Side-chain replacements in a nanobody against an ABM domain-containing protein

The target was an ABM domain-containing protein from Sordariomycetes.

Target sequence: MSASKPELAFQVTIHLAPEDVDKFLEISRPAFERIKSEPGLTFFELYRSPEDPGALSWSEKWTESIEYILQEHVNKDYMKEYLAATEPMFTKPREVKFLNPIGPPFYYQKA

Starting nanobody, numbered sequentially like the target: QVQLQESGGGLVQAGGSLRLSCAASGNIVDFSLMGWYRQAPGKEREFVAAITWGGQAVYADSVKGRFTISRDNAKNTVYLQMNSLKPEDTAVYYCASMDYPYWGQGTQVTVSS

Predicted structure:
């Protein structure tokens, strides 16, 4: 019996001063482009809050485990550069939720 | 600057328990995802457990069911309750902020058979 690859989702919310949102997007863009080349990343989307102009959120899905993310991925050079450059802009601690996709029928993406 | 101070390590017999603590000081934004790594002699540092600011805990498979991570955000302190200890848990345990690579100096845990 072969094991299925793990499927991990996590959601992140950060909090910035509203006037810093454009700068955050500019500074973070190289990391968001680089992460697309990670073979384990299967989904990424960044969102703005309609209620709080300083709050940004995003979702990621991976075929890697939480252990891989916390042991390997966050310690890659481009991830360290991203964290060091952006974290001073935060007004409160990053919110993170680790999730497991339930799968069909509770997944749908129109082509 | 972020400072992390571990405590609670020691020598314990297999099957026993220990509770590690990590007191953190510095800018609160640096303490969103906190956790523990461990390193046995001659081995690479390995992930043990992490806890989000909101209190969600995640664990390495090797410790799941035996270790419990918790945090007290008012005291900026993270705890690792280690139960049913095995000799293979012997290592230096490091508290870490995973948002920014701050590591404590480590606390030795030795589990005798």
């Amino acid at each position: 019996m072969s094991a299925s690859k793990p499927e991990l989702a996590f959601q992140v919310t950060i909090h910035l001063a509203p006037e810093d949102v454009d700068k955050f997007l500019e500074i973070s863009r190289p990391a968001f482009e680089r992460i697309k080349s990670e073979p384990g990343l299967t989904f990424f989307e960044l969102y703005r809050s309609p209620e709080d102009p300083g709050a940004l959120s995003w979702s990621e899905k991976w075929t890697e485990s939480i252990e891989y993310i916390l042991q390997e991925h966050v310690n890659k050079d481009y991830m360290k550069e991203y964290l060091a450059a952006t974290e001073p802009m935060f007004t409160k601690p990053r919110e993170v939720k680790f999730l497991n996709p339930i799968g069909p029928p509770f997944y749908y993406q129109k082509a | 600057q972020v400072q992390l101070q571990e405590s609670g390590g020691g020598l314990v017999q297999a099957g026993g328990s220990l509770r590690l603590s990590c007191a953190a000081s510095g800018n609160i934004v640096d303490f969103s995802l906190m956790g523990w790594y461990r390193q046995a002699p001659g081995k690479e540092r390995e992930f043990v457990a992490a806890i989000t600011w909101g209190g969600q805990a995640v664990y390495a498979d090797s410790v799941k069911g035996r270790f419990t991570i918790s945090r007290d955000n008012a005291k900026n302190t993270v705890y690792l309750q280690m139960n049913s200890l095995k000799p293979e848990d012997t290592a230096v345990y490091y508290c870490a902020s995973m948002d920014y690579p701050y590591w404590g100096q480590g606390t030795q845990v030795t589990v005798s058979s």

Every structure and every effect on binding described here was computed, not measured.

1. After Asp30Ser in the binder's CDR1, the interface was predicted to be more stable. Asp30 had held its negative charge close to the target's Glu87, whereas serine hydrogen-bonded to that glutamate through both side chain and backbone. Trading repulsion for hydrogen bonding probably explained the gain, and this mutant became the parent for the next replacements.

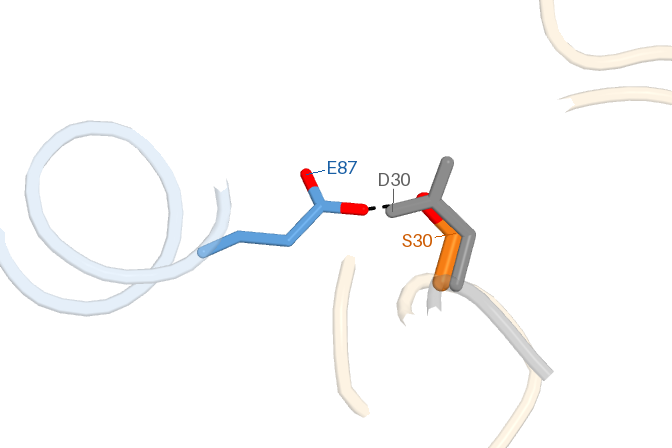
Asp30Ser beside target Glu87, with the old side chain in gray, the new one in orange and the target in blue. The close-ups each come from a single predicted structure, whose polar contacts are dashed; the discussion ignores those that don't recur across predictions.

2. Relative to the parent, Trp53Val in CDR2 together with Met98Tyr in CDR3 made the modelled interaction weaker. Trp53 had rested against target Pro93, while valine only grazed target Arg94. Tyr98 lay on target Leu70, as methionine had. Losing the broad tryptophan ring may have been costly, but neither replacement was tested alone.

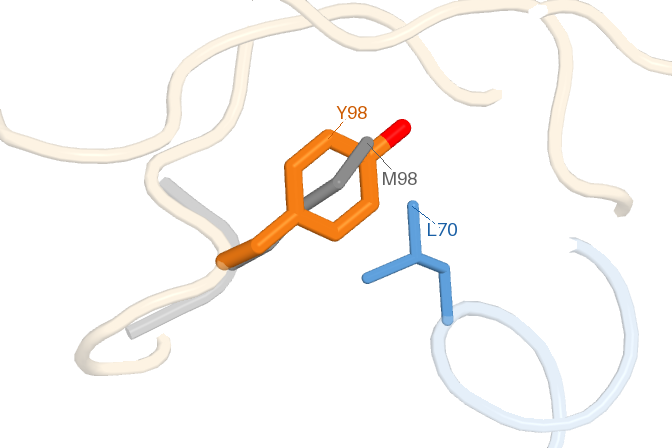
Met98Tyr next to target Leu70.

3. With Ser32His in CDR1, the complex was expected to form less readily. Both side chains touched target Pro93 and Arg94, but serine hydrogen-bonded to the arginine's backbone and histidine to its side chain. Binder Thr52 also lost touch with target Val96. A small hydroxyl probably fitted against the target's main chain better than a ring could.

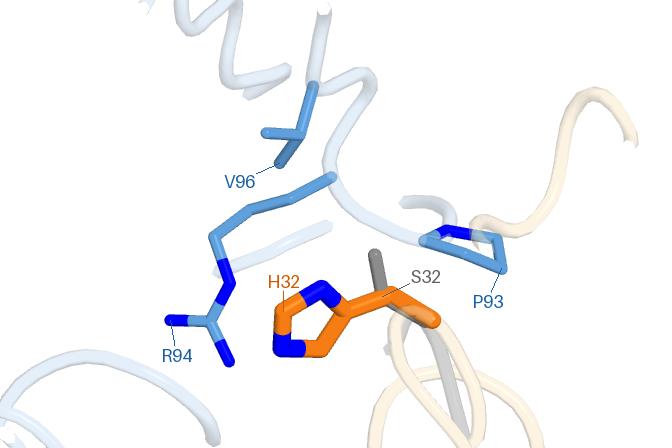
Ser32His with target Pro93, Arg94 and Val96.

4. Val58Tyr in CDR2 disfavored binding in the prediction. Tyrosine kept valine's contacts with target Ile66 and Phe98 and added a hydrogen bond to the Phe98 backbone. However, binder Gln56 lost its own bond and packing there, suggesting that the larger side chain had displaced a useful neighbor.

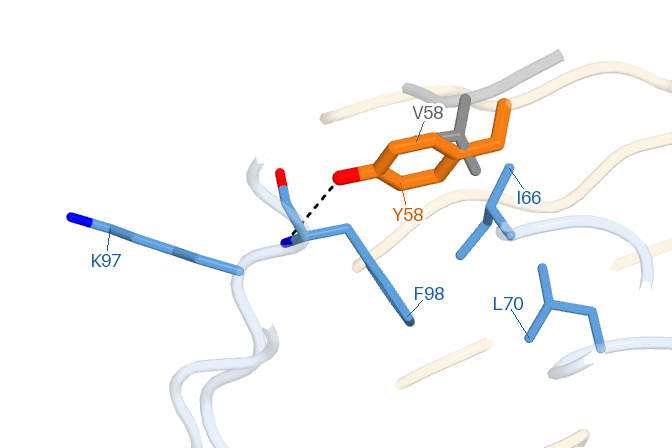
Val58Tyr among target Ile66, Leu70, Lys97 and Phe98.

5. With Tyr100Ser in CDR3, predicted binding improved. Tyrosine had lain against target Leu83, Ala84 and Glu87, and serine exchanged that packing for a hydrogen bond to Glu87. The backbone of binder Asp99 gained a bond to target Arg94, although binder Ser30 lost its backbone bond to Glu87. A small hydroxyl again seemed to suit this glutamate, and Ser100 was carried forward.

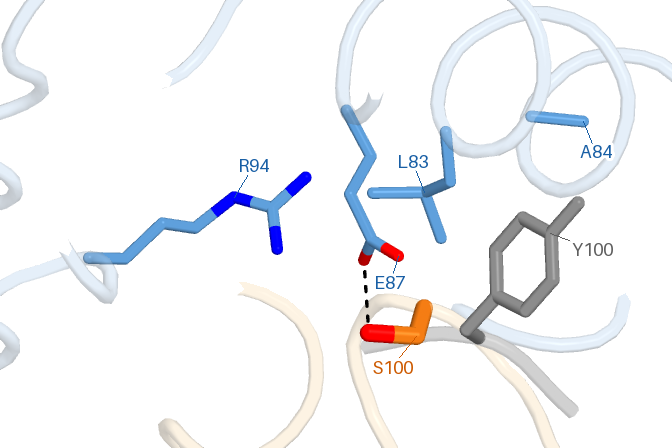
Tyr100Ser with target Leu83, Ala84, Glu87 and Arg94.

6. After Ala57Pro in CDR2, the modelled interface was about as stable as before. Neither residue made lasting contact with the target, which may be why even a rigid proline mattered little. The parent kept alanine.

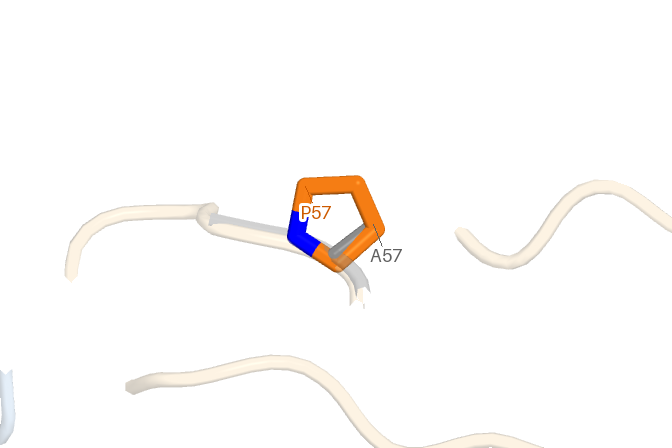
Ala57Pro, with no target residue near enough to be drawn.

7. Compared with the parent, Val58Phe weakened the computed interaction. Phenylalanine met target Ile66 and Phe98 just as valine had. Some contacts appeared elsewhere, but binder Thr52 came away from target Val96. Taken with the tyrosine mutant, this suggested that an aromatic ring was too bulky at position 58.

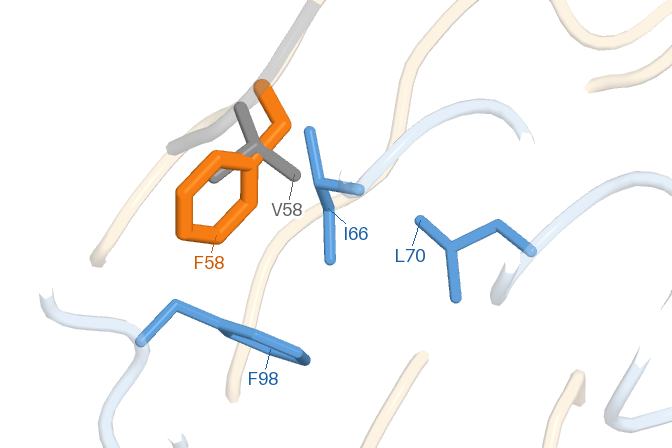
Val58Phe among target Ile66, Leu70 and Phe98.

8. With Val29Ile in CDR1, the complex was predicted to form about as readily. Isoleucine retained valine's packing against target Phe90 and Lys92 and also reached Glu87 and Thr91. The wider contact brought no clear benefit, so valine stayed.

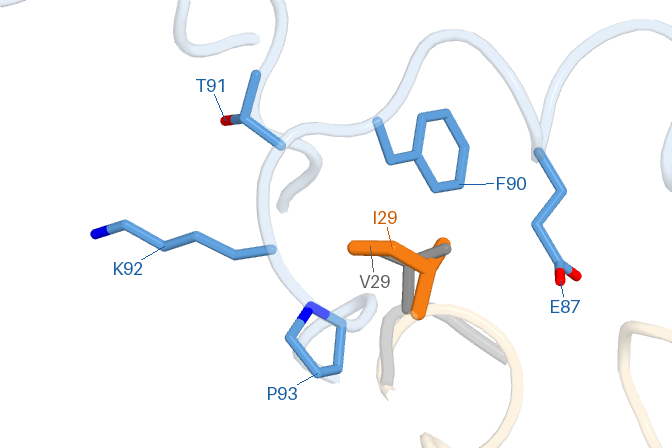
Val29Ile beside target Glu87 and the loop from Phe90 to Pro93.

9. Gln56Trp and Val58Leu, made together in CDR2, strongly disfavored predicted binding. In the parent, Gln56 hydrogen-bonded to the backbone of target Phe98, and Val58 sat against target Ile66 and Phe98. The mutant could not be placed reliably on the target, leaving no new contacts to interpret. Crowding was a possible cause, though neither replacement could be singled out.

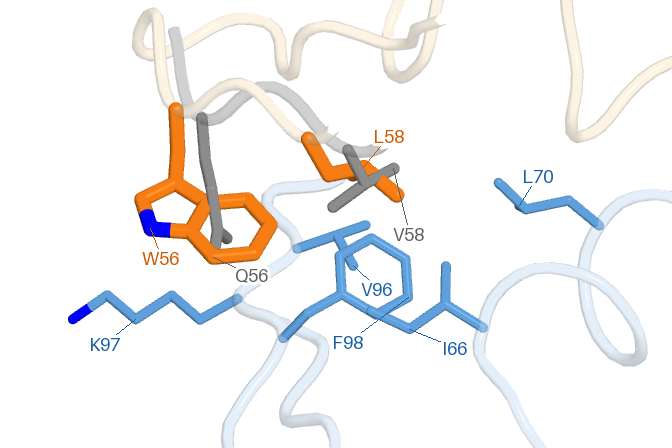
Gln56Trp and Val58Leu with target Ile66, Leu70, Val96, Lys97 and Phe98.

10. With Asp99Leu and Pro101Gly in CDR3, computed binding improved. Leucine still leaned on target Arg94 but gave up aspartate's salt bridge and backbone hydrogen bond to it. Glycine dropped proline's contacts with target Lys80 and Leu83, while binder Leu33 newly reached target Leu70. These changes, mostly losses, did not readily explain the gain. Perhaps the loop settled more easily, or leucine was cheaper to shield from water than a charge. Both replacements entered the parent, their separate contributions unknown.

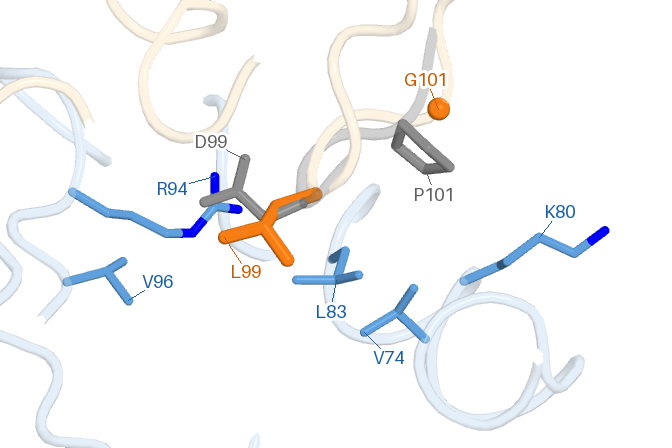
Asp99Leu and Pro101Gly with target Val74, Lys80, Leu83, Arg94 and Val96.

11. After Thr52Ile in CDR2 and Leu99Ile in CDR3, the interface was predicted to be far less stable. Ile52 kept threonine's contacts with target Val96 and Phe98, and Ile99 touched target Leu83 as well as Arg94. Elsewhere, binder Tyr37 stopped packing against target Leu70, and binder Val58 against target Phe98. The fit had apparently shifted, but this mutant alone could not show which replacement was responsible.

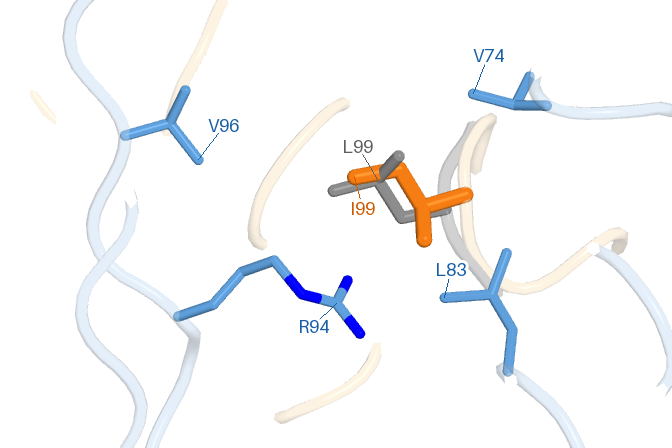
Leu99Ile among target Val74, Leu83, Arg94 and Val96.

12. Relative to the parent, Val29Phe made the predicted interaction weaker. The ring stayed on target Lys92 but left Phe90 for Thr91 and Pro93, and binder Ser32 lost its contact with that proline. A rigid aromatic group may have intruded on the serine's place along the target loop.

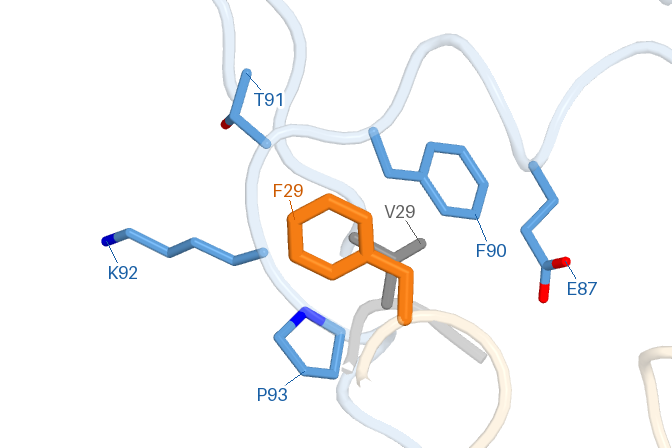
Val29Phe with target Glu87, Phe90, Thr91, Lys92 and Pro93.

13. With Thr52Ile alone, the complex was expected to form far less readily, so this replacement could have accounted for the earlier pair's decline. Isoleucine still touched target Val96 and Phe98, but binder Leu33 slipped off target Leu70. So modest a change in contacts hardly explained the size of the loss. The site may have needed threonine's smaller volume, its hydroxyl or both.

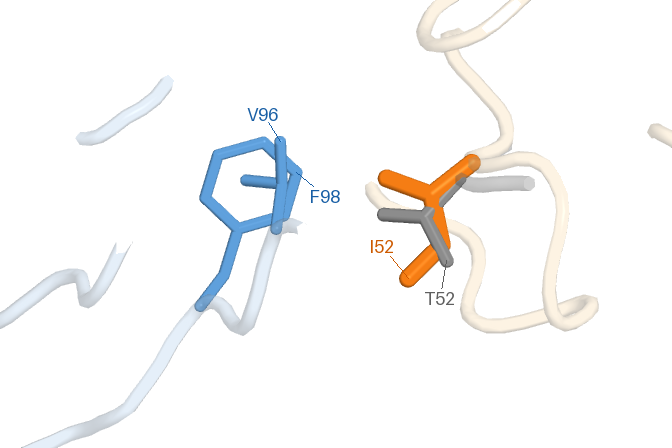
Thr52Ile next to target Val96 and Phe98.

14. Leu33Asp in CDR1 strongly disfavored modelled binding. Leucine had spanned the target's hydrophobic Leu70 and Phe98, whereas aspartate formed a salt bridge with target Arg94. Binder Ser30 lost its hydrogen bond to target Glu87, and binder Ser32 its bond to the Arg94 backbone. The new charge pair apparently could not repay the lost packing and hydrogen bonds.

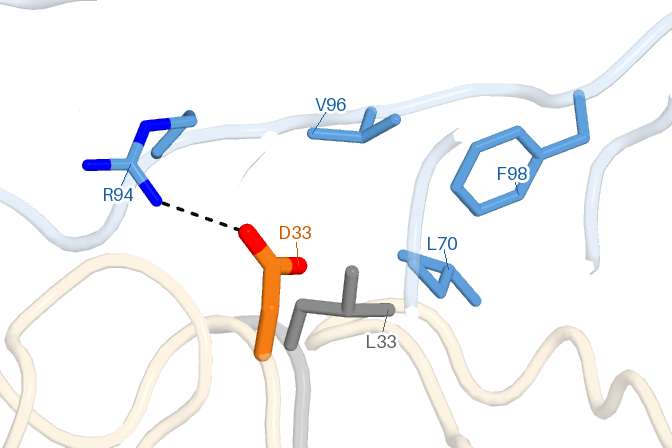
Leu33Asp among target Leu70, Arg94, Val96 and Phe98.

15. With Ser32Ile, predicted binding suffered badly. No dependable arrangement of the complex emerged, so the new contacts were unknown. Isoleucine is bulkier than serine and has no hydroxyl to offer the backbone of target Arg94. As with histidine, the result pointed to a need for a small polar residue here.

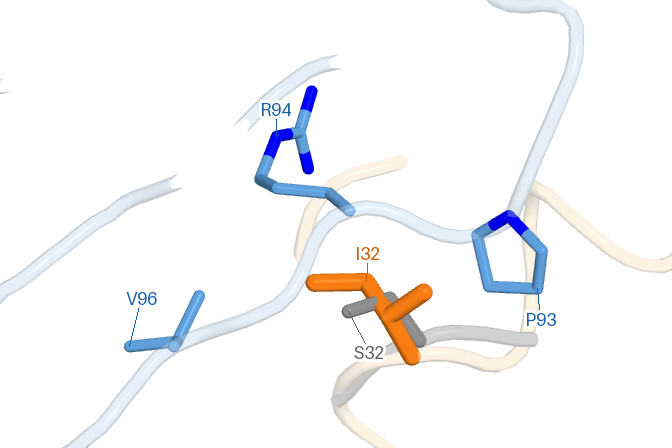
Ser32Ile with target Pro93, Arg94 and Val96.

16. After Val29Arg, the computed interface was about as stable as the parent's. In place of valine's packing against target Phe90 and Lys92, arginine lay along target Glu87 and Pro88 and hydrogen-bonded to the backbones of Pro88 and Phe90. The exchange seemed roughly even and was not kept.

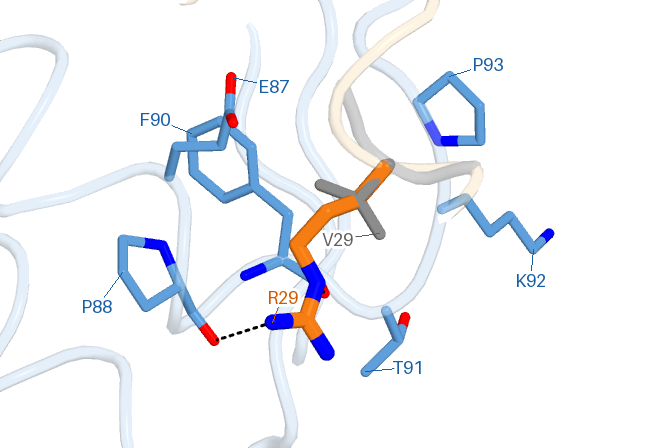
Val29Arg beside target Glu87, Pro88 and the loop from Phe90 to Pro93.

17. Compared with the parent, Val29Met made the predicted interaction neither clearly stronger nor weaker. Methionine kept valine's partners and added target Glu87, Thr91 and Pro93. Its flexibility may have let it fit where phenylalanine fitted poorly, but extra contact again earned little, and valine remained.

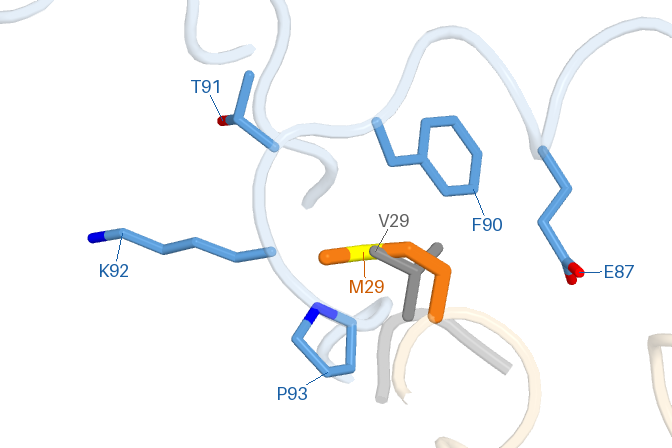
Val29Met with target Glu87, Phe90, Thr91, Lys92 and Pro93.

18. With Gln56Tyr in CDR2, the complex was predicted to form far less readily. Tyrosine still touched target Phe98 but lacked glutamine's hydrogen bond to its backbone. Binder Leu33 also lost target Leu70 and Phe98, and binder Tyr37 lost its bond to the Leu70 backbone. An aromatic residue at position 56 probably unsettled the whole patch, in keeping with the earlier mutant that contained Trp56.

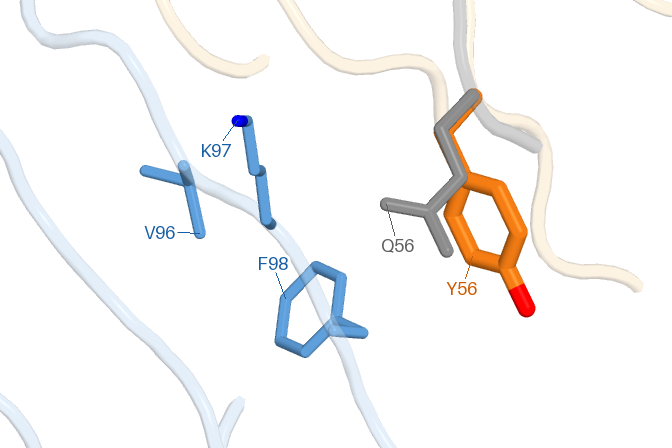
Gln56Tyr beside target Val96, Lys97 and Phe98.

The best design was mutant 10, which carried Asp30Ser, Asp99Leu, Tyr100Ser and Pro101Gly. It was predicted to bind far better than the starting nanobody, and its interface was modelled with confidence.

Final sequence: QVQLQESGGGLVQAGGSLRLSCAASGNIVSFSLMGWYRQAPGKEREFVAAITWGGQAVYADSVKGRFTISRDNAKNTVYLQMNSLKPEDTAVYYCASMLSGYWGQGTQVTVSS

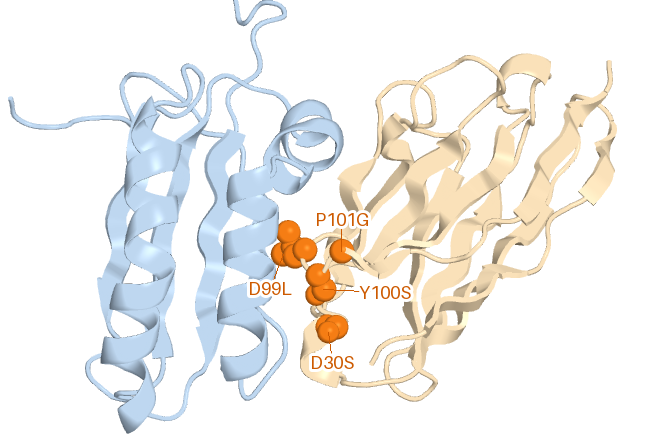
The final complex, with the target in pale blue, the binder in pale orange and the side chains that differ from the start as orange spheres.

Across these mutants, the predictions favored modestly sized side chains over the target's hydrophobic Ile66, Leu70, Val96 and Phe98. The binder covered this patch with aliphatic Leu33 and Val58, compact Thr52, and Gln56, whose amide bonded to the target's backbone. Framework Tyr37 and Phe47 also met target Leu70, though they were never varied.

Around target Glu87 and Arg94, the predictions favored small hydroxyls: binder Ser30 and Ser100 for the glutamate, and Ser32 for the arginine's backbone. Binder Leu99 and Gly101 were favored as a pair, and Trp53 seemed worth keeping against target Pro93, although it was never replaced alone. Binder position 29 accepted isoleucine, methionine or arginine without clear gain.

The predictions argued against acidic residues at binder positions 30 and 33, bulkier residues at 32 and 52, and aromatic rings at 29, 56 and 58. A new contact or salt bridge was a poor guide to predicted binding when neighboring residues lost their own hold on the target.